The site on this anti-sigma factor antagonist from Rhodobacterales poses a mixed chemical problem. Its helices expose aliphatic side chains and a bare glycine among serines, lysines and arginines, so a binder must cover greasy surface while accommodating polar groups. All structures and binding changes here are computed, not measured.

Target: MKLETERHGDLLLVRVQEPRLDAALAIRFKDALRALAAEGTPRVLLDLEQVGFLDSSGLGALVAVMKYLQPARTLELACLSPGVERVFALTHMGRVFTVHETVAAARAGGGEADTAPAPPQSDPGPAPA

Starting minibinder and first incumbent: SLKEQQEATLQELKEILDKVPGEIEDLVAMEKAFLRVYRLIYKEQIAKVEPGDEYMLEQIEMIKKFIEEDEEAIKEAEQ

In silico complex, binder last:
């Protein structure tokens, strides 16, 4: 499985160098990403620029990694291809994951979920209601 | 209202995904979760579509294809 990593302070950048995230790769992707994320940065950013196809197995692997990292660390996505972006729009996955247009935007912005109904709540961390 | 329906759909979607374990070894469970998500979205879009809305009809066909593909993958994995 071809993944490249770069650390940028509190962000581990992972470039997915596979054209497809599907049933053939989903478990190996999940395991590889969890192993890389064990290095402990609070943010893990996937650069999906080279990924042109994503099915339910690939989406499931992303959800599994996201849940593995929670609550202390976040999984964030960047550079969705048009095909993947359409799947995310259709399935509302942009409301589930934090998605950035570019790696540069992710590094500048600190990574929040899409601006859909993010109500004016206190931060999610130390303030239980 | 449409806002209430959208929020209810998102909440139900999140509940579906919340049941997915973080230590997943079972791709079938993940595919079943997304099949439920796709069916939820399909139902929502069918309720909104108007005759002649080609864009919406295209989106409905896309989600229907996802449903069919997941149903097939689950059947093969369980056999």
């Amino acid at each position: 499985m071809k993944l490249e990593t770069e650390r940028h302070g509190d962000l581990l950048l992972v470039r997915v160098q596979e054209p497809r995230l599907d049933a053939a790769l989903a478990i190996r992707f999940k395991d590889a990403l969890r192993a890389l994320a064990a290095e402990g940065t609070p943010r893990v950013l996937l650069d999906l620029e080279q990924v042109g196809f994503l099915d339910s197995s690939g989406l499931g692997a992303l959800v599994a990694v996201m849940k593995y990292l929670q609550p202390a660390r976040t999984l964030e996505l960047a550079c969705l291809s048009p095909g993947v972006e359409r799947v995310f729009a259709l399935t509302h996955m942009g409301r589930v994951f934090t998605v950035h247009e570019t790696v540069a935007a992710a590094r500048a912005g600190g990574g929040e979920a899409d601006t859909a109904p993010a109500p004016p709540q206190s931060d999610p961390g130390p303030a239980p209601a | 209202s449409l806002k209430e329906q959208q929020e209810a759909t998102l909440q139900e979607l999140k509940e579906i995904l919340d049941k997915v374990p973080g230590e997943i070894e079972d791709l079938v469970a993940m595919e079943k979760a997304f099949l439920r998500v796709y069916r939820l979205i399909y139902k929502e879009q069918i309720a909104k579509v108007e005759p002649g809305d080609e864009y919406m009809l295209e989106q409905i066909e896309m989600i229907k294809k996802f449903i069919e593909e997941d149903e097939e993958a689950i059947k093969e994995a369980e056999q």

## Candidate 1

M62->E replaces a helix 3 methionine resting against target R86 and L90. Per the model, this probably impairs recognition severely. No reliable pose emerges. Although glutamate could pair with arginine, covering the leucine likely matters more.

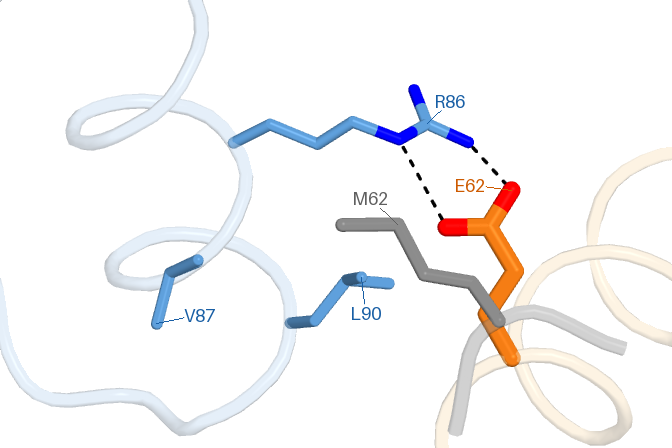
M62->E beside target R86, V87 and L90, with the old side chain gray, the new orange and target residues blue. Throughout, dashed lines are the polar contacts of just the one model drawn; the text goes by what most predictions agree on, which may be fewer bonds.

## Candidate 2

L17->M changes a helix 1 contact with target V63, M93, V96 and K67, while F34->L changes a helix 2 ring lying on target S56, L59, G60, V63 and M93. The complex is predicted to bind far less tightly than the incumbent, and its geometry is uncertain. Leucine may underfill the ring's space, but either substitution could be responsible.

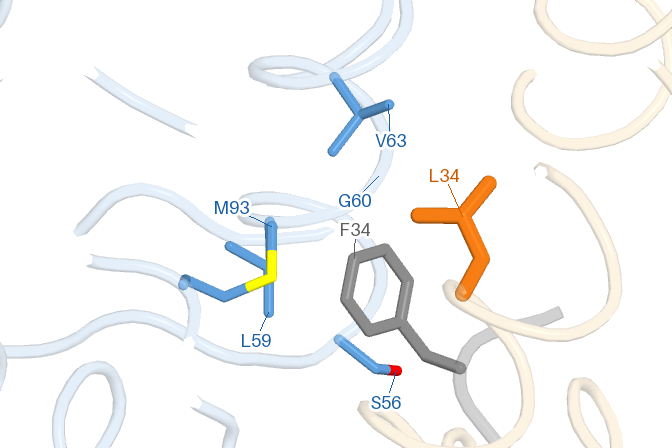
F34->L among target S56, L59, G60, V63 and M93.

## Candidate 3

Y38->K and I41->A alter helix 2, where tyrosine hydrogen-bonds to target S56, both residues touch target T91, and isoleucine also meets target H92. Predicted affinity stands far below the incumbent's, with no dependable placement. Both changes plausibly uncover the threonine.

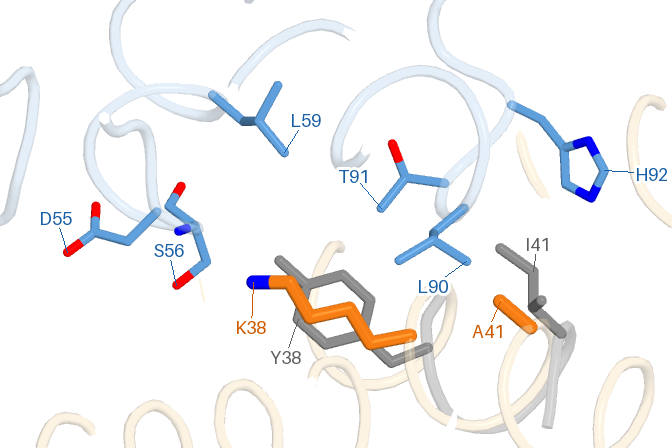
Y38->K and I41->A near target S56, T91 and H92.

## Candidate 4

L13->K replaces a helix 1 leucine against target H92 and M93, and E23->G removes a loop glutamate grazing target R34. So edited, the binder is expected to bind much less strongly, and the model cannot place it confidently. Buried charge or a looser loop could explain this.

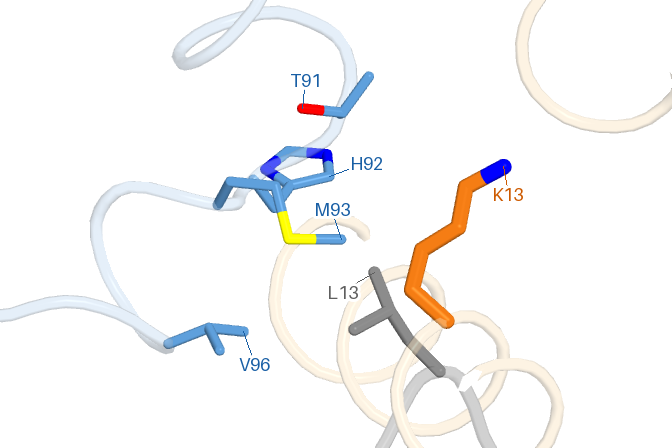
L13->K near target T91, H92, M93 and V96.

## Candidate 5

F66->L shrinks a helix 3 side chain contacting target V87 and L90. Modelled binding strength seems higher than the incumbent's, and the substitution is kept. Leucine only brushes target L90 and T91, while binder M30 gains contact with target K30. Perhaps the smaller residue lets the helices settle closer.

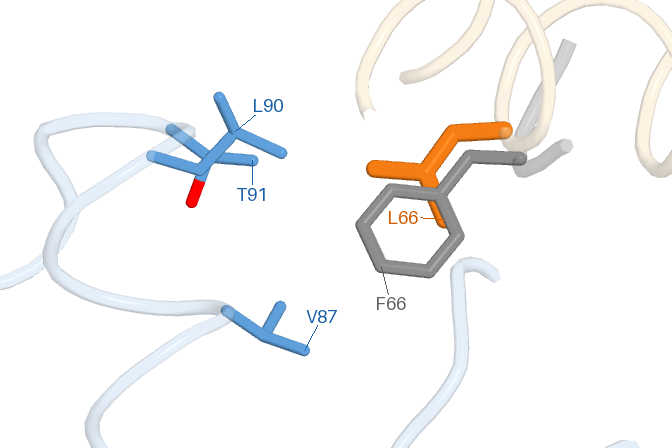
F66->L beside target V87, L90 and T91.

## Candidate 6

Y38->K now comes alone, replacing a ring that lies against target S56 and T91. Per the model, recognition probably suffers greatly, and no credible pose remains. This substitution suffices to do the damage here, presumably because a flexible, charged chain cannot replace the ring's broad surface.

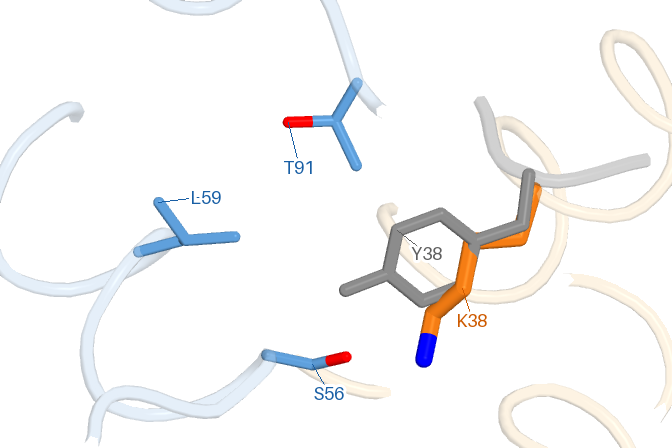
Y38->K near target S56, L59 and T91, with the variant laid onto the earlier pose.

## Candidate 7

I41->W enlarges a contact with target T91 and H92, and Q59->F changes a helix 3 contact with target L90. The complex is predicted to bind far less tightly than the incumbent. Tryptophan now meets target L90 and phenylalanine target R86. The pose shifts, and binder L10, L17 and V20 lose contacts with target R95, V96 and K67, respectively. The added bulk may lever the binder out of register.

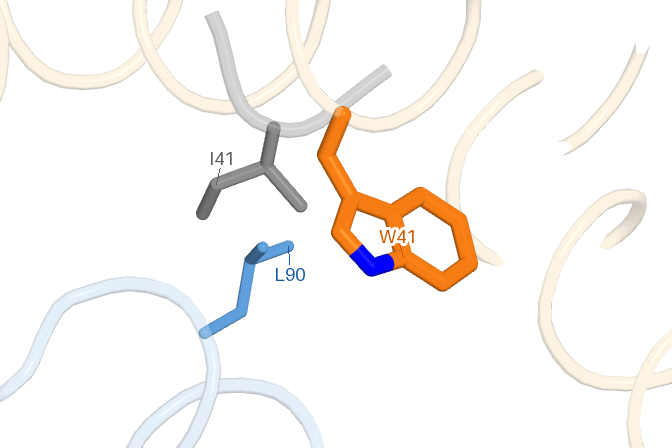
I41->W beside target L90, with the old binder laid onto the new pose.

## Candidate 8

L17->M replaces the leucine on target V63, M93 and V96, and I24->M a loop isoleucine that touches target K30 and hydrogen-bonds to it through backbone. Computed affinity stands below the incumbent's. Binder M17 gains a backbone bond to target K67 but loses target M93; binder M24 reaches target A64 but loses its hydrogen bond. Branched side chains may fit better, though neither change is isolated.

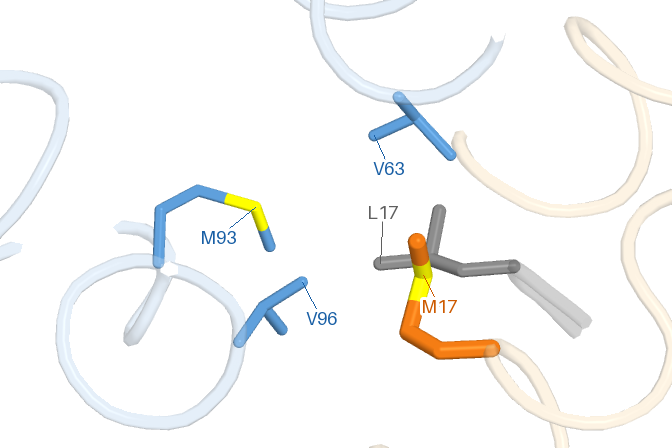
L17->M near target V63, M93 and V96.

## Candidate 9

Q6->E changes a helix 1 residue without a steady contact, and M30->G strips a helix 2 side chain from target I27, K30, G60 and A61. The edited binder is expected to bind more strongly and becomes the incumbent. Binder E6 still has no stable partner, and glycine just skims target S56 and G60. The pose shifts, bringing binder I24 onto target A64. Less bulk may allow a closer approach, but the pair shares the credit.

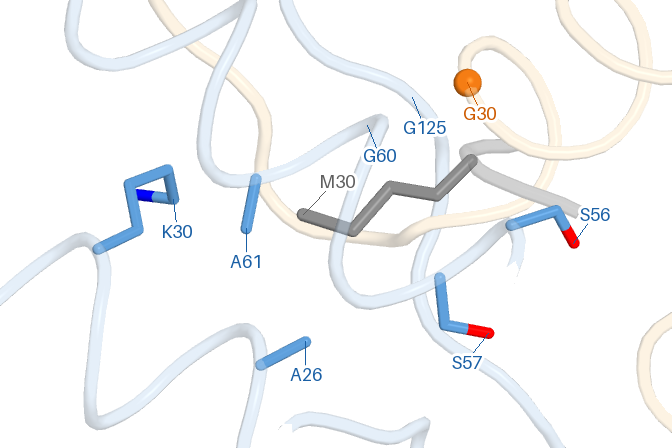
M30->G near target A26, K30, S56, S57, G60 and A61.

## Candidate 10

L10->N changes a helix 1 contact with target H92 and R95, E23->I the light touch on target R34, and M62->D the contact with target R86 and L90. Predicted binding strength seems far lower than the incumbent's, with no trustworthy pose. An acid beside target L90 is again suspect, though the other substitutions may contribute.

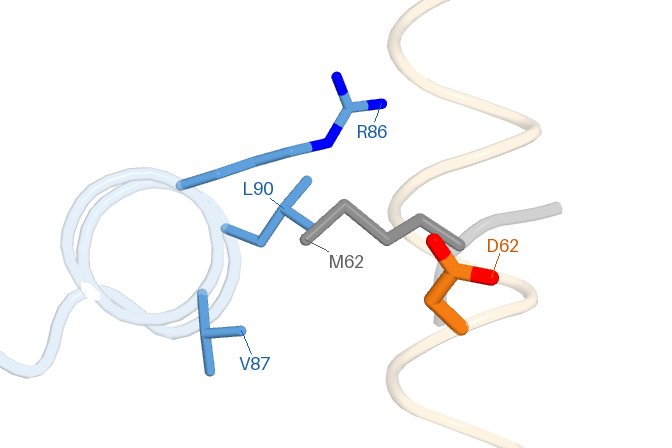
M62->D beside target R86, V87 and L90.

## Candidate 11

A29->E alters a helix 2 residue with no lasting target contact. Per the model, recognition probably stays intact, and the incumbent is retained. The pose shifts, but glutamate finds no steady partner either, which likely explains the indifference.

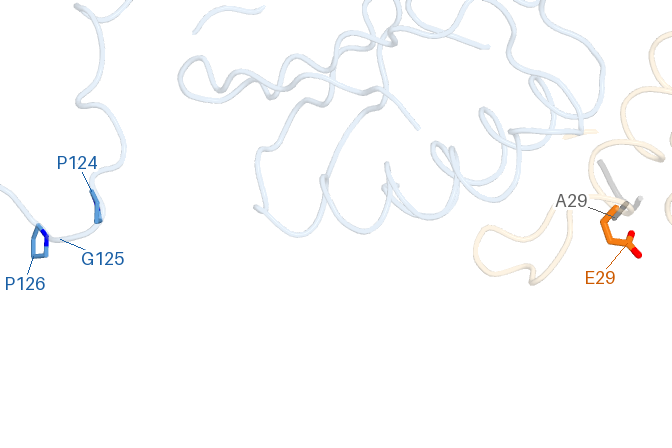
A29->E with target P124, G125 and P126.

## Candidate 12

L10->I reshapes the side chain against target H92 and R95. The complex is predicted to bind more tightly than the incumbent and replaces it. Isoleucine keeps both partners. In a shifted pose, binder E6 reaches target H92, but binder K14 approaches the like-charged target R95 and some packing is lost. The contacts do not clearly explain the gain.

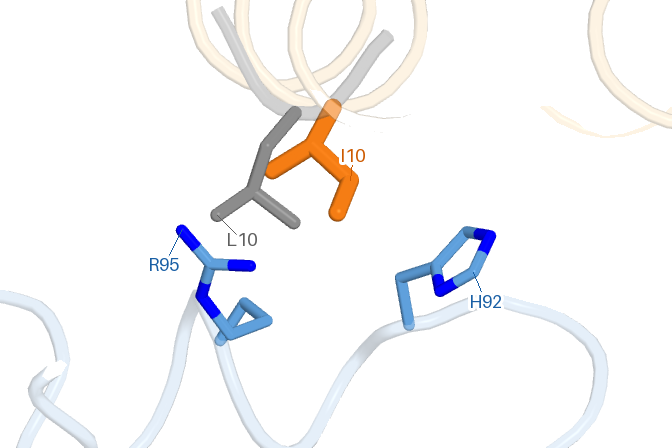
L10->I against target H92 and R95.

## Candidate 13

E31->K reverses the charge of a helix 2 residue that touches and hydrogen-bonds to target S57. Modelled affinity stands below the incumbent's. Lysine bonds to target S56 instead, and binder D70 loses its packing against that serine. Leaving target S57 uncovered may be the cost.

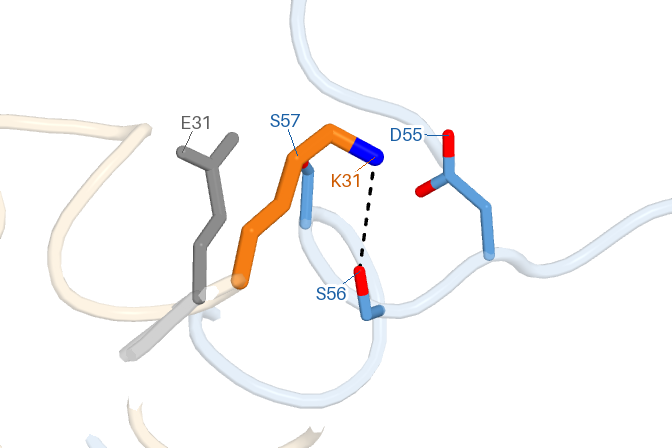
E31->K near target D55, S56 and S57.

## Candidate 14

G22->E replaces a loop glycine with a backbone bond to target R34, L27->P a helix 2 leucine on target A26 and I27, and E31->F the partner of target S57. This binder is expected to bind more strongly, and all three substitutions are carried forward.

Binder E22 keeps the backbone bond and adds packing on target K67 and Y68. Proline touches target A23 and I27, while phenylalanine spreads over target A23, D55, S56 and S57. Binder E23 gains a salt bridge to target K30, despite nearing the acidic target D31. Wider coverage plausibly helps, and proline may stabilize the start of the helix, but no single change can be credited.

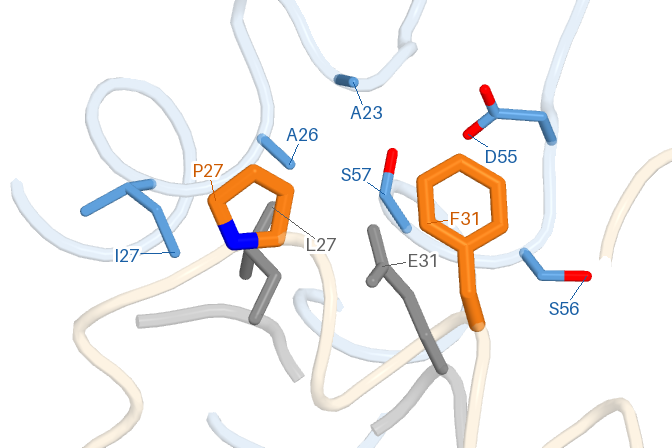
L27->P and E31->F near target A23, A26, I27, D55, S56 and S57.

## Candidate 15

E22->D shortens the loop acid that contacts target R34, K67 and Y68. Predicted binding strength seems level with the incumbent's, so glutamate stays. Aspartate preserves the same contacts, suggesting that the extra length is unnecessary.

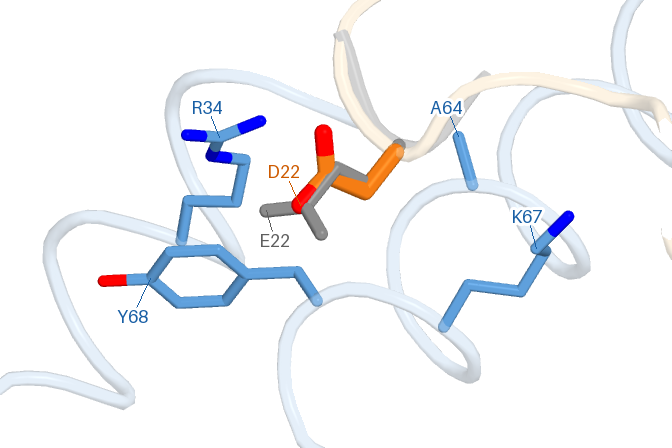
E22->D near target R34, A64, K67 and Y68.

## Candidate 16

E7->Y removes a helix 1 salt bridge to target R95, and F34->H replaces the ring on target S56, L59, V63 and M93. Per the model, recognition is probably badly impaired, and no convincing pose forms. A smaller, polar ring may suit this greasy patch poorly, though the lost ion pair could also matter.

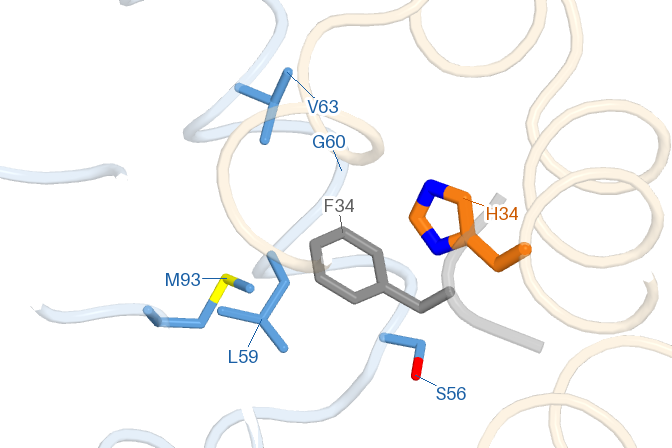
F34->H near target S56, L59, G60, V63 and M93, with the variant laid onto the earlier pose.

## What the target wants

Candidate 14 is the best design, with a confidently modelled interface and predicted binding far stronger than the start's.

Final sequence: SLKEQEEATIQELKEILDKVPEEIEDPVAGFKAFLRVYRLIYKEQIAKVEPGDEYMLEQIEMIKKLIEEDEEAIKEAEQ

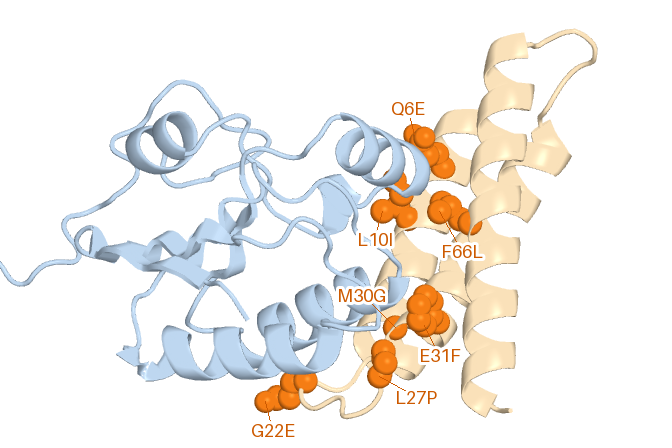
The final complex, with the target pale blue, the binder pale orange and side chains differing from the start as orange spheres.

The predictions favor a nonpolar center, with binder F34 and L17 over target V63 and M93, binder Y38 and I41 against target T91, and binder M62 on target L90. Binder I10 and L13 flank target H92, and binder F31 covers the target's serines. Acids suit the rim, where binder E7 pairs with target R95 and binder E23 with target K30 and R34; either acid serves at binder position 22.

More bulk is not always favored: leucine outperforms phenylalanine at binder position 66, and glycine at 30 belongs to an improving pair. The clearest things to avoid are lysine at binder positions 38 and 31 and an acid at 62. Grouped substitutions also caution against replacing binder F34, making positions 10 or 13 polar, or crowding 41 and 59 with aromatic rings.